# Fitting a nanobody to a GNAT acetyltransferase

A surface that mixes charged and greasy side chains poses a chemical problem: a binder must cover the hydrophobic patches without stranding the neighbouring charges away from water. The site on this bacterial GNAT family N-acetyltransferase is such a surface, with arginines, acids, valines and leucine spread over strands and loops. All structures and binding effects here are computed predictions, not experimental measurements.

Target: MADLTVTRNADAQRYEGRLDGAGGDGPPDLATIAYRLRDDVDPPVIALVHTEVPESLRGEGVGGRLVRQALDDIRSRGERLLPECGFVESWVSEHPDYQDLLQG

Starting nanobody: QVQLQESGGGLVQAGGSLRLSCAVSGSISGIKFMDWYRQAPGKQRELVASLASDGFTFYADSVKGRFTITRDNAKNTVYLQMNSLKPEDTAVYYCHASKFDLSRPGTWTDYWGQGTQVTVSS

A model of the two together, with the target as the first chain:
């Protein structure tokens, strides 16, 4: 259905996902993955600590689509993943092609 | 609020050992990382060791194999065991906590201790 646009918002320390056309009259609801970046180790490690999908965005696979795009971005940045969130942990366990990102 | 109190610093000869303690009190639910940082005179504060809430640890390259971060949940205390100390380990050591609260929106809060001096003489 609608495209999911994902951005990494460093000021808020989260990935943000929004569906094209959602929200209408007001600010769009966001699906989010909160993170903490540890860039004082090499390679940098990003901990994903909480995933939130608002009710208005449910039913489109938004959670899984957000995780996939966040992990693609993490790979493109050369970072290692620390899943501290049950949703992300479960998603990665079911997607072997992303398990190379895991820190430790 | 979270309060962090370091102890265990002091003067030690090169090759010696110290154990730093960080007592953690207050609203500790939601802490995702407990860390030790250090700051030597004229230098920027640097990460020494980090302990994630699931037990995963990170160490600065300069301390790997010599320092160990651990936690005693019964005492709400985080430790830094420092072995094979070198003069370049001389610094003020700070305990740090990163807490994520599930308020709307979810927010990160960072807490710092007051610091404890470690001096390593040759």
């Amino acid at each position: 259905m609608a495209d999911l646009t994902v951005t990494r918002n460093a000021d808020a320390q989260r990935y943000e996902g929004r569906l094209d056309g959602a929200g209408g009259d007001g600010p769009p609801d966001l699906a989010t993955i909160a993170y903490r970046l540890r860039d004082d180790v090499d390679p940098p490690v990003i901990a994903l600590v909480h995933t939130e999908v608002p009710e208005s965005l449910r039913g489109e696979g938004v959670g899984g689509r957000l995780v996939r795009q966040a992990l693609d971005d993490i790979r493109s940045r050369g970072e290692r993943l620390l899943p501290e969130c049950g949703f992300v942990e479960s998603w990665v366990s079911e997607h072997p092609d992303y398990q190379d990102l895991l820190q430790g | 609020q979270v309060q962090l109190q370091e102890s265990g610093g002091g003067l030690v000869q090169a090759g010696g050992s110290l154990r730093l303690s960080c007592a953690v009190s207050g609203s500790i639910s939601g802490i995702k990382f407990m860390d030790w940082y250090r700051q030597a005179p004229g230098k920027q504060r640097e990460l020494v060791a980090s302990l994630a809430s699931d037990g995963f640890t990170f160490y600065a390259d300069s301390v790997k194999g010599r320092f160990t971060i651990t936690r005693d949940n019964a005492k709400n205390t985080v430790y830094l065991q420092m072995n094979s100390l070198k003069p370049e380990d001389t610094a003020v050591y700070y305990c740090h906590a990163s807490k994520f609260d599930l308020s709307r929106p979810g927010t990160w809060t960072d807490y710092w201790g007051q610091g404890t001096q470690v001096t390593v003489s040759s």

Numbering runs sequentially along each chain, without an antibody scheme. Each variant carries substitutions in the binder and is compared with the template, the best design so far.

## Across the binding loops

Problem: What follows from F to H at position 58 (CDR2), with K to R at 99 and L to D at 102 (CDR3)?

Solution: The predicted loss is large. In the template, F58 rests on target V41, V45 and L82, L102 meets target H50, and K99 has no stable partner. Making hydrophobic contacts polar may be costly, but the variant cannot be placed reliably and no single substitution can be blamed.

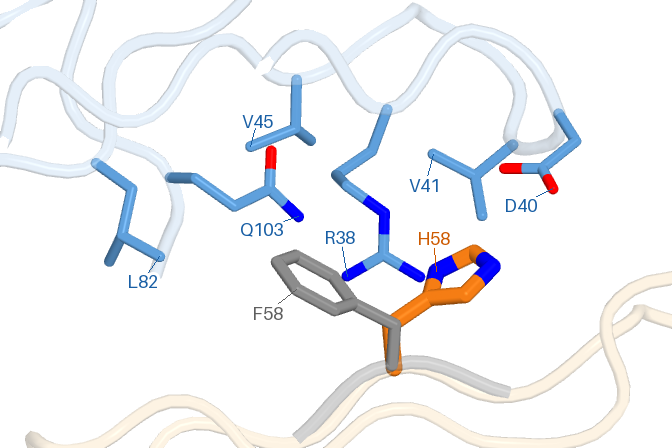
F to H at 58, overlaid on the template's pose near target V41, V45 and L82, with the old side chain gray, the new orange and target residues blue. In every panel, a dashed line is a polar contact in that particular model; the description keeps to bonds found in a majority of the models.

Problem: How do A to S at position 52 and F to I at 58 (CDR2) fare with P to G at 105 (CDR3)?

Solution: They are predicted to improve binding, and this variant becomes the template. A52 only grazes target L82 and E84, whereas S52 hydrogen-bonds to E84, a plausible benefit. I58 retains only target V41, position 105 stays free, and binder D54 now also approaches the like-charged target E89. The credit is shared.

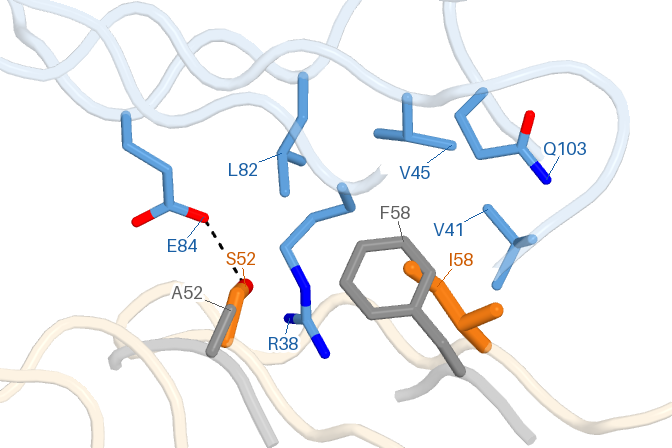
A to S at 52 and F to I at 58, near target V41, L82 and E84.

Problem: What does M to V at position 34 (CDR1) do?

Solution: The predicted effect is neutral, so the template stays. Neither side chain holds a contact with the target.

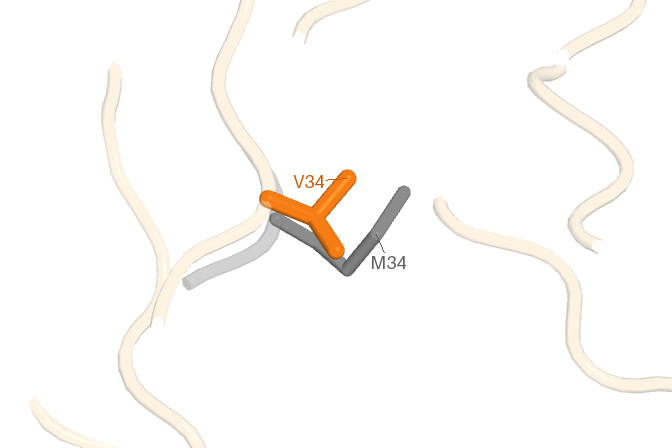
M to V at 34, with no target residue close enough to draw.

Problem: What about F to M at position 33 (CDR1), with S to T at 98 and L to F at 102 (CDR3)?

Solution: This is expected to be a much weaker binder. F33 lies against target R36, A47 and L82, while M33 merely brushes R38, A47 and L82. T98 sits more closely against target R36, F102 keeps target H50, and binder F56 loses target Q103. The missing ring at 33 is a likely cause, though not isolated.

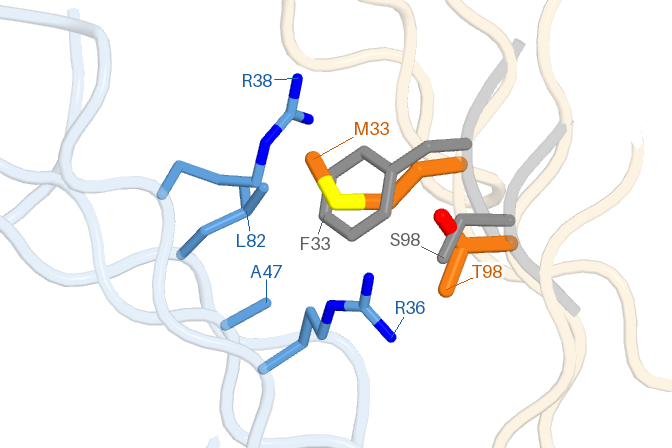
F to M at 33 and S to T at 98, near target R36, R38, A47 and L82.

## Around the target's charges

Problem: How does S to L at position 52 (CDR2) perform with K to R at 99 (CDR3)?

Solution: The pair is predicted to impair binding. L52 trades the hydrogen bond to target E84 for packing on L82 and E84, R99 finds no partner, and binder F100 loses target V49. Leucine may be too bulky here.

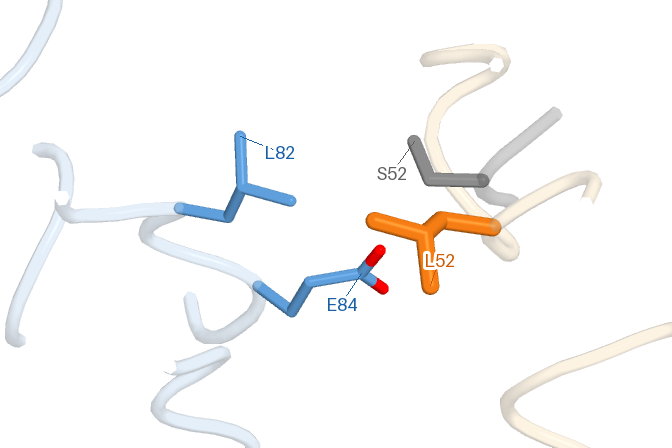
S to L at 52, beside target L82 and E84.

Problem: What is the effect of D to I at position 35 (CDR1)?

Solution: The predicted effect is negative. D35 forms a salt bridge with target R38. Isoleucine still touches the arginine but cannot balance its charge, which probably explains the loss.

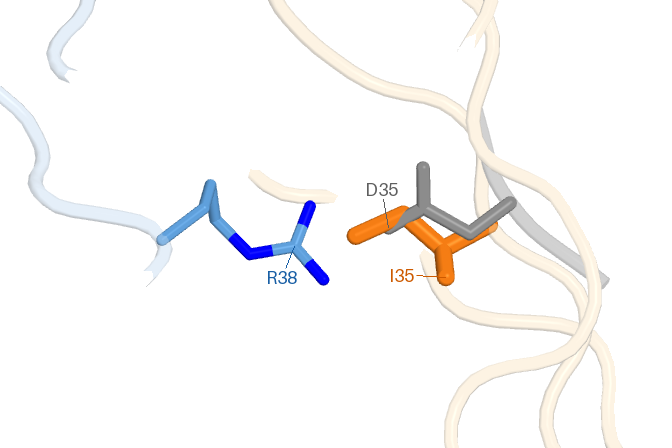
D to I at 35, beside target R38.

Problem: What comes of K to I at position 32 (CDR1), S to T at 50 (CDR2) and S to G at 103 (CDR3)?

Solution: A predicted gain makes this the template. I32 keeps lysine's contact with target V49 and adds E84. T50 preserves the hydrogen bond to target R38, and binder position 103 remains unengaged. Branched isoleucine may suit the valine better, although the substitutions are not separated.

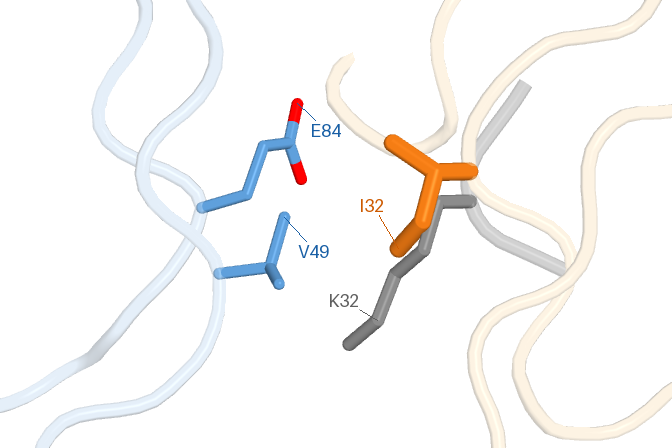
K to I at 32, near target V49 and E84.

Problem: How does D to S at position 54 (CDR2) compare?

Solution: It is superior by the score and is carried forward. D54 presses a negative charge against target E84, whereas S54 hydrogen-bonds to it through both side chain and backbone. Replacing repulsion with donors apparently outweighs binder L47 losing target D40.

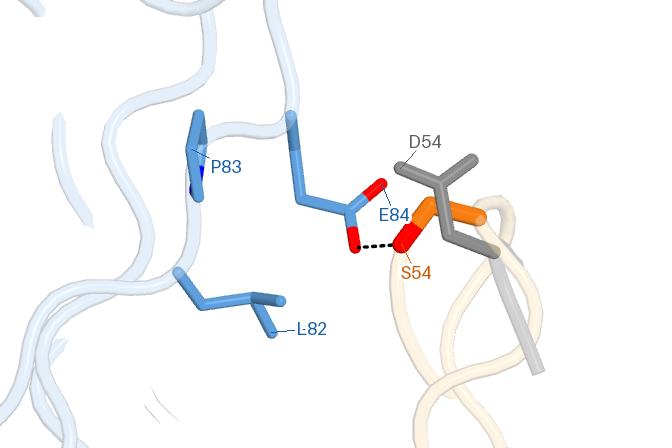
D to S at 54, near target L82, P83 and E84.

## Side-chain size along the interface

Problem: What happens with F to G at position 56 (CDR2)?

Solution: Predicted binding is about unchanged, and the template stays. F56 covers target V45, L82 and Q103, while glycine only skims L82. Neighbours may compensate: the binder's T57 backbone hydrogen-bonds to target Q103, and I58 reaches target V45 and Q103.

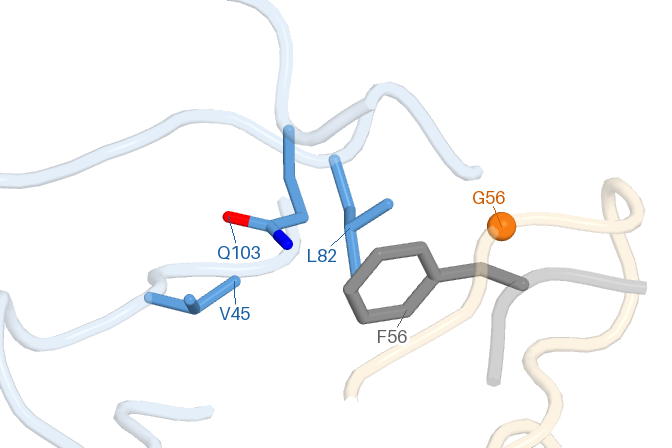
F to G at 56, near target V45, L82 and Q103.

Problem: And L to A at position 102 (CDR3)?

Solution: The score is level, so leucine remains. Alanine still meets target H50, suggesting that the extra carbons contribute little.

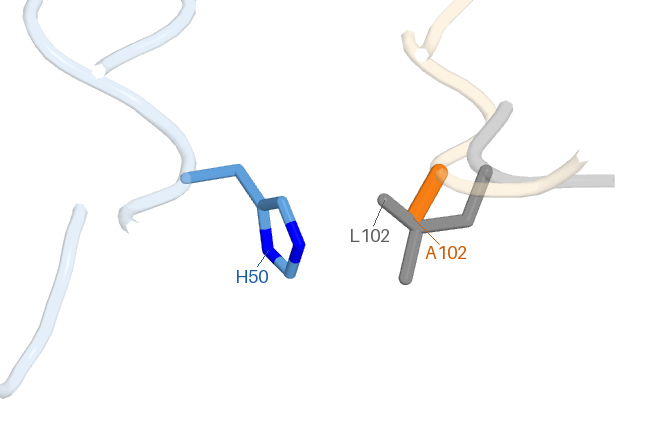
L to A at 102, beside target H50.

Problem: What does S to V at position 52 (CDR2) bring?

Solution: No real change is predicted, and serine stays. Valine replaces the hydrogen bond to target E84 with packing on L82 and E84. Binder I32 and the S54 backbone lose E84, while L47 regains target D40. Compact packing can evidently substitute for the hydroxyl.

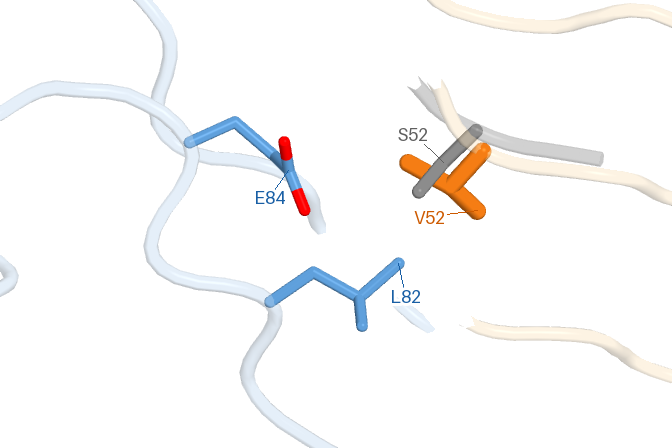
S to V at 52, beside target L82 and E84.

Problem: How does I to S at position 32 (CDR1) fare?

Solution: A weaker binder is expected. Serine hardly reaches target V49 and loses E84. Binder F56 gains target G104 and I58 gains target V45, but these seem not to repay the lost hydrophobic cover.

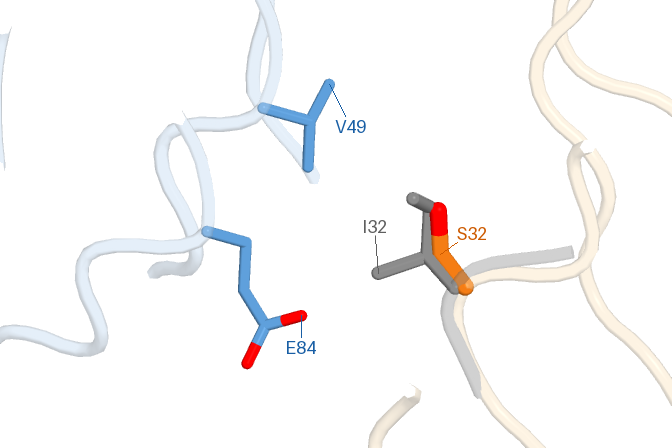
I to S at 32, near target V49 and E84.

Problem: What follows from S to F at position 52 and S to D at 54 (CDR2)?

Solution: The result is a predicted loss. The hydrogen bonds from both positions to target E84 vanish, with F52 resting on V45 and L82, and D54 on L82. Binder F33 and F56 lose target L82, and F56 shifts toward target R80 and G104. Bulk and charge together may displace the loop.

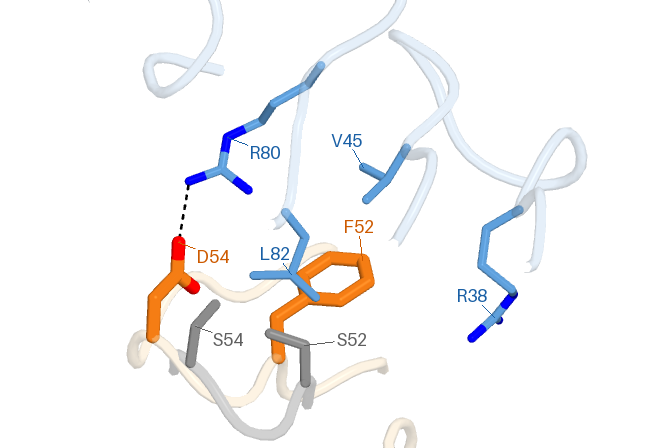
S to F at 52 and S to D at 54, with the old binder overlaid on the new pose near target V45, R80 and L82.

## The binder's aromatic contacts

Problem: What do F to D at position 33 (CDR1) and W to E at 108 (CDR3) do?

Solution: They are predicted to impair binding severely. In the template, F33 contacts target R36, R38, A47 and L82, while W108 spans target Q13, Y35, R36 and V49 and hydrogen-bonds to the Y35 backbone. Small acids probably cannot replace these broad rings, but no reliable pose emerges to show how.

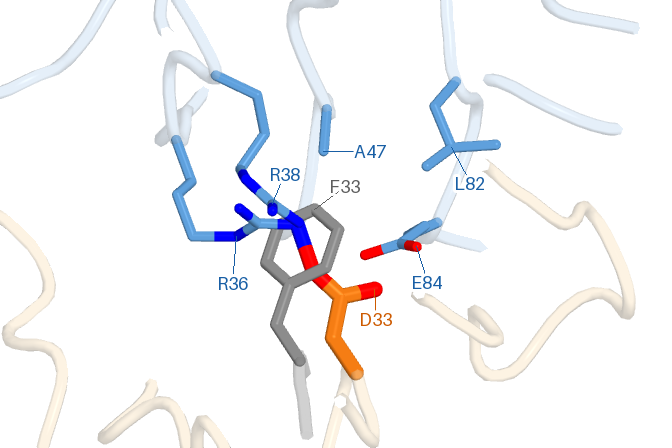
F to D at 33, near target R36, R38, A47 and L82.

Problem: How does F to L at position 100 (CDR3) compare?

Solution: It is inferior by the score. Leucine keeps target A34 and V49 but misses H50, and binder I32 loses target E84. The ring's reach appears to matter.

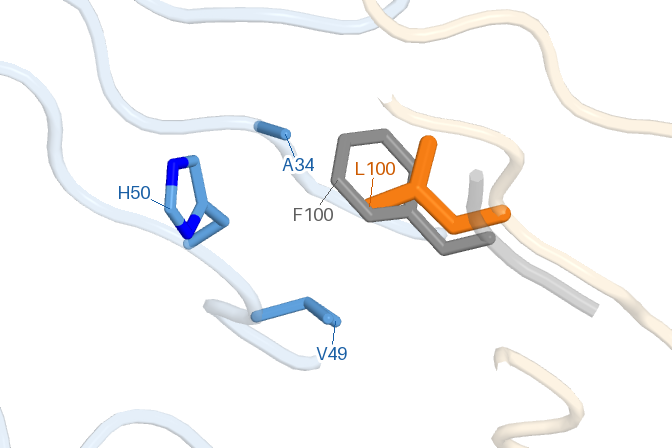
F to L at 100, near target A34, V49 and H50.

Problem: What comes of S to K at position 53 and F to I at 56 (CDR2)?

Solution: The predicted effect is positive, giving a new template. K53 gives up serine's hydrogen bond and only grazes target E84, though its opposite charge may help. I56 keeps target L82 and Q103, binder I58 picks up target V45 and Q103, and L47 regains target D40. The loop may settle better, but neither substitution earns sole credit.

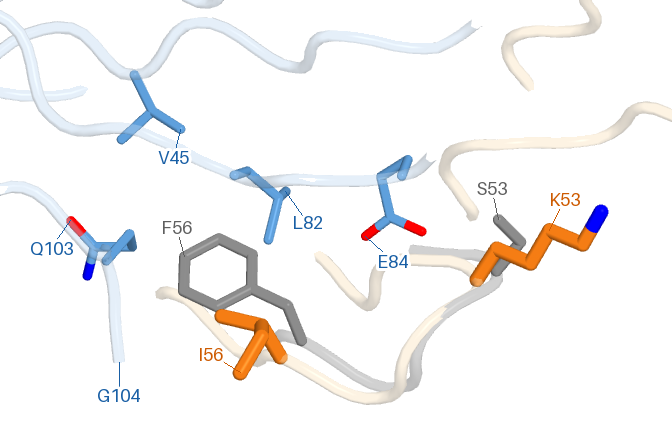
S to K at 53 and F to I at 56, near target V45, L82, E84 and Q103.

## CDR1 and CDR2 beside target E84

Problem: What does F to D at position 33 (CDR1) do alone?

Solution: A far weaker binder is expected. D33 forms a salt bridge with target R38, but sacrifices the ring's packing and approaches the like-charged E84. Binder I58 loses target V41 and Q103, and L47 moves from target D40 to V41. An ion pair seems a poor exchange for this ring.

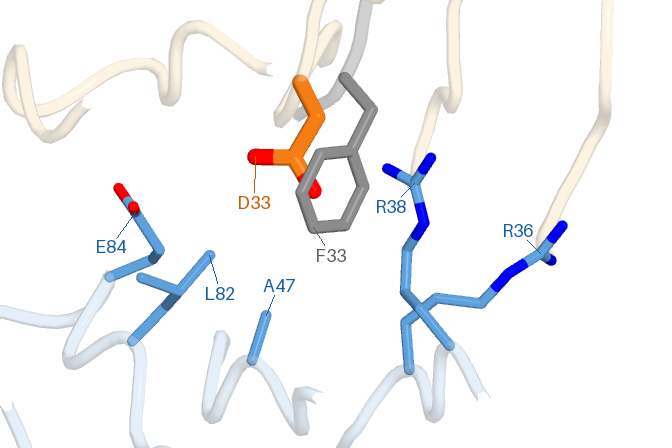
F to D at 33, among target R36, R38, L82 and E84.

Problem: What about I to G at position 32 (CDR1)?

Solution: It is predicted to impair binding. Glycine loses target V49 and E84, and a hydrogen bond from binder S98 to target R36 does not offset this. As with serine, the missing bulk is the likely reason.

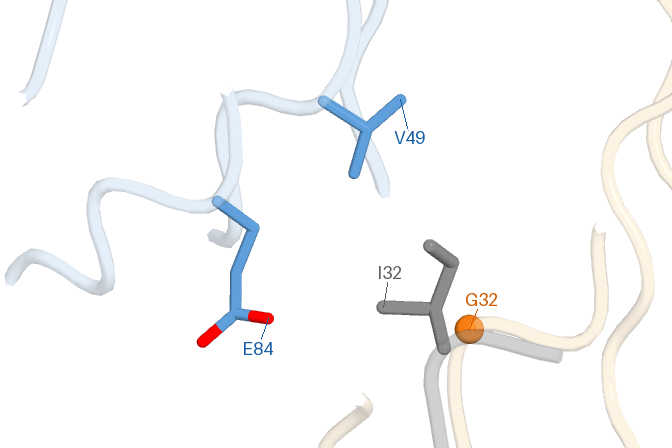
I to G at 32, near target V49 and E84.

Problem: How do S to T at position 52, K to M at 53 and S to V at 54 (CDR2) fare?

Solution: The predicted effect is negative. T52 still hydrogen-bonds to target E84 and M53 still grazes it, but V54 offers only packing and a backbone bond. Binder T50 loses its bond to target R38, and I58 loses target V41 and Q103. A greasier loop may suit the glutamate less well.

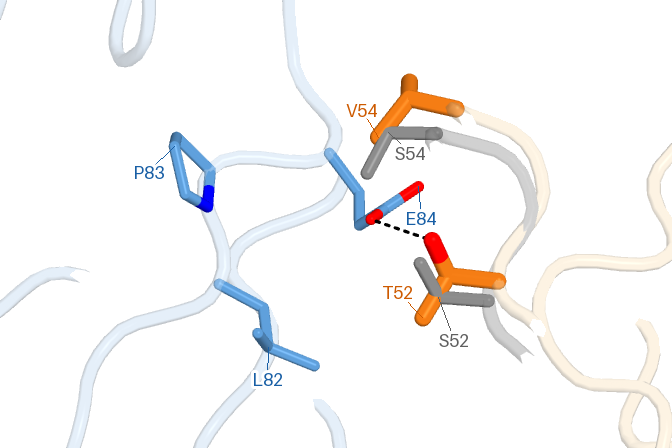
S to T at 52 and S to V at 54, near target L82, P83 and E84.

## What the site favors

The best design is the template that gains K53 and I56, and it is predicted to bind far better than the start. It also carries I32, T50, S52, S54, I58, G103 and G105.

Final nanobody: QVQLQESGGGLVQAGGSLRLSCAVSGSISGIIFMDWYRQAPGKQRELVATLSKSGITIYADSVKGRFTITRDNAKNTVYLQMNSLKPEDTAVYYCHASKFDLGRGGTWTDYWGQGTQVTVSS

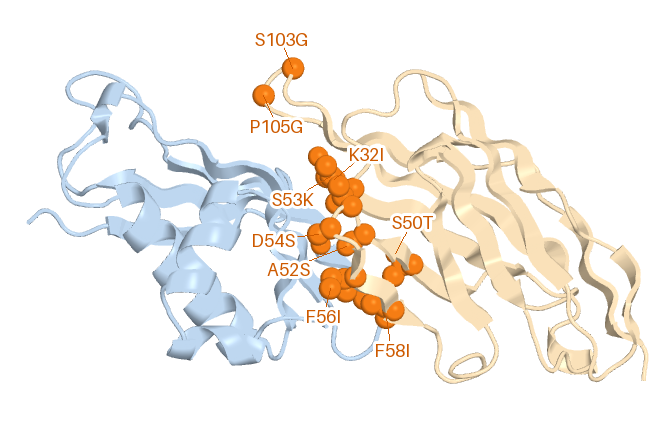
The final complex, with the target pale blue, the binder pale orange and side chains differing from the start as orange spheres.

The predictions favor aromatic rings at binder positions 33 and 100, over the target's strands, and a substantial hydrophobic side chain at 32, against target V49. W108 makes broad contacts, although it is never changed alone. Target R38 favors an acid at binder position 35, and binder D110 pairs with target R36 but goes untested.

Near target E84, the predictions favor serine at binder position 54 and a compact residue, serine or valine, at 52. Isoleucines at 56 and 58 cover the target's V41, V45, L82 and Q103, while positions 56 and 102 tolerate smaller residues. The things to avoid are acids facing target E84, loss of the salt bridge from position 35, smaller side chains at 32, 33 or 100 and, less certainly, bulk at 52.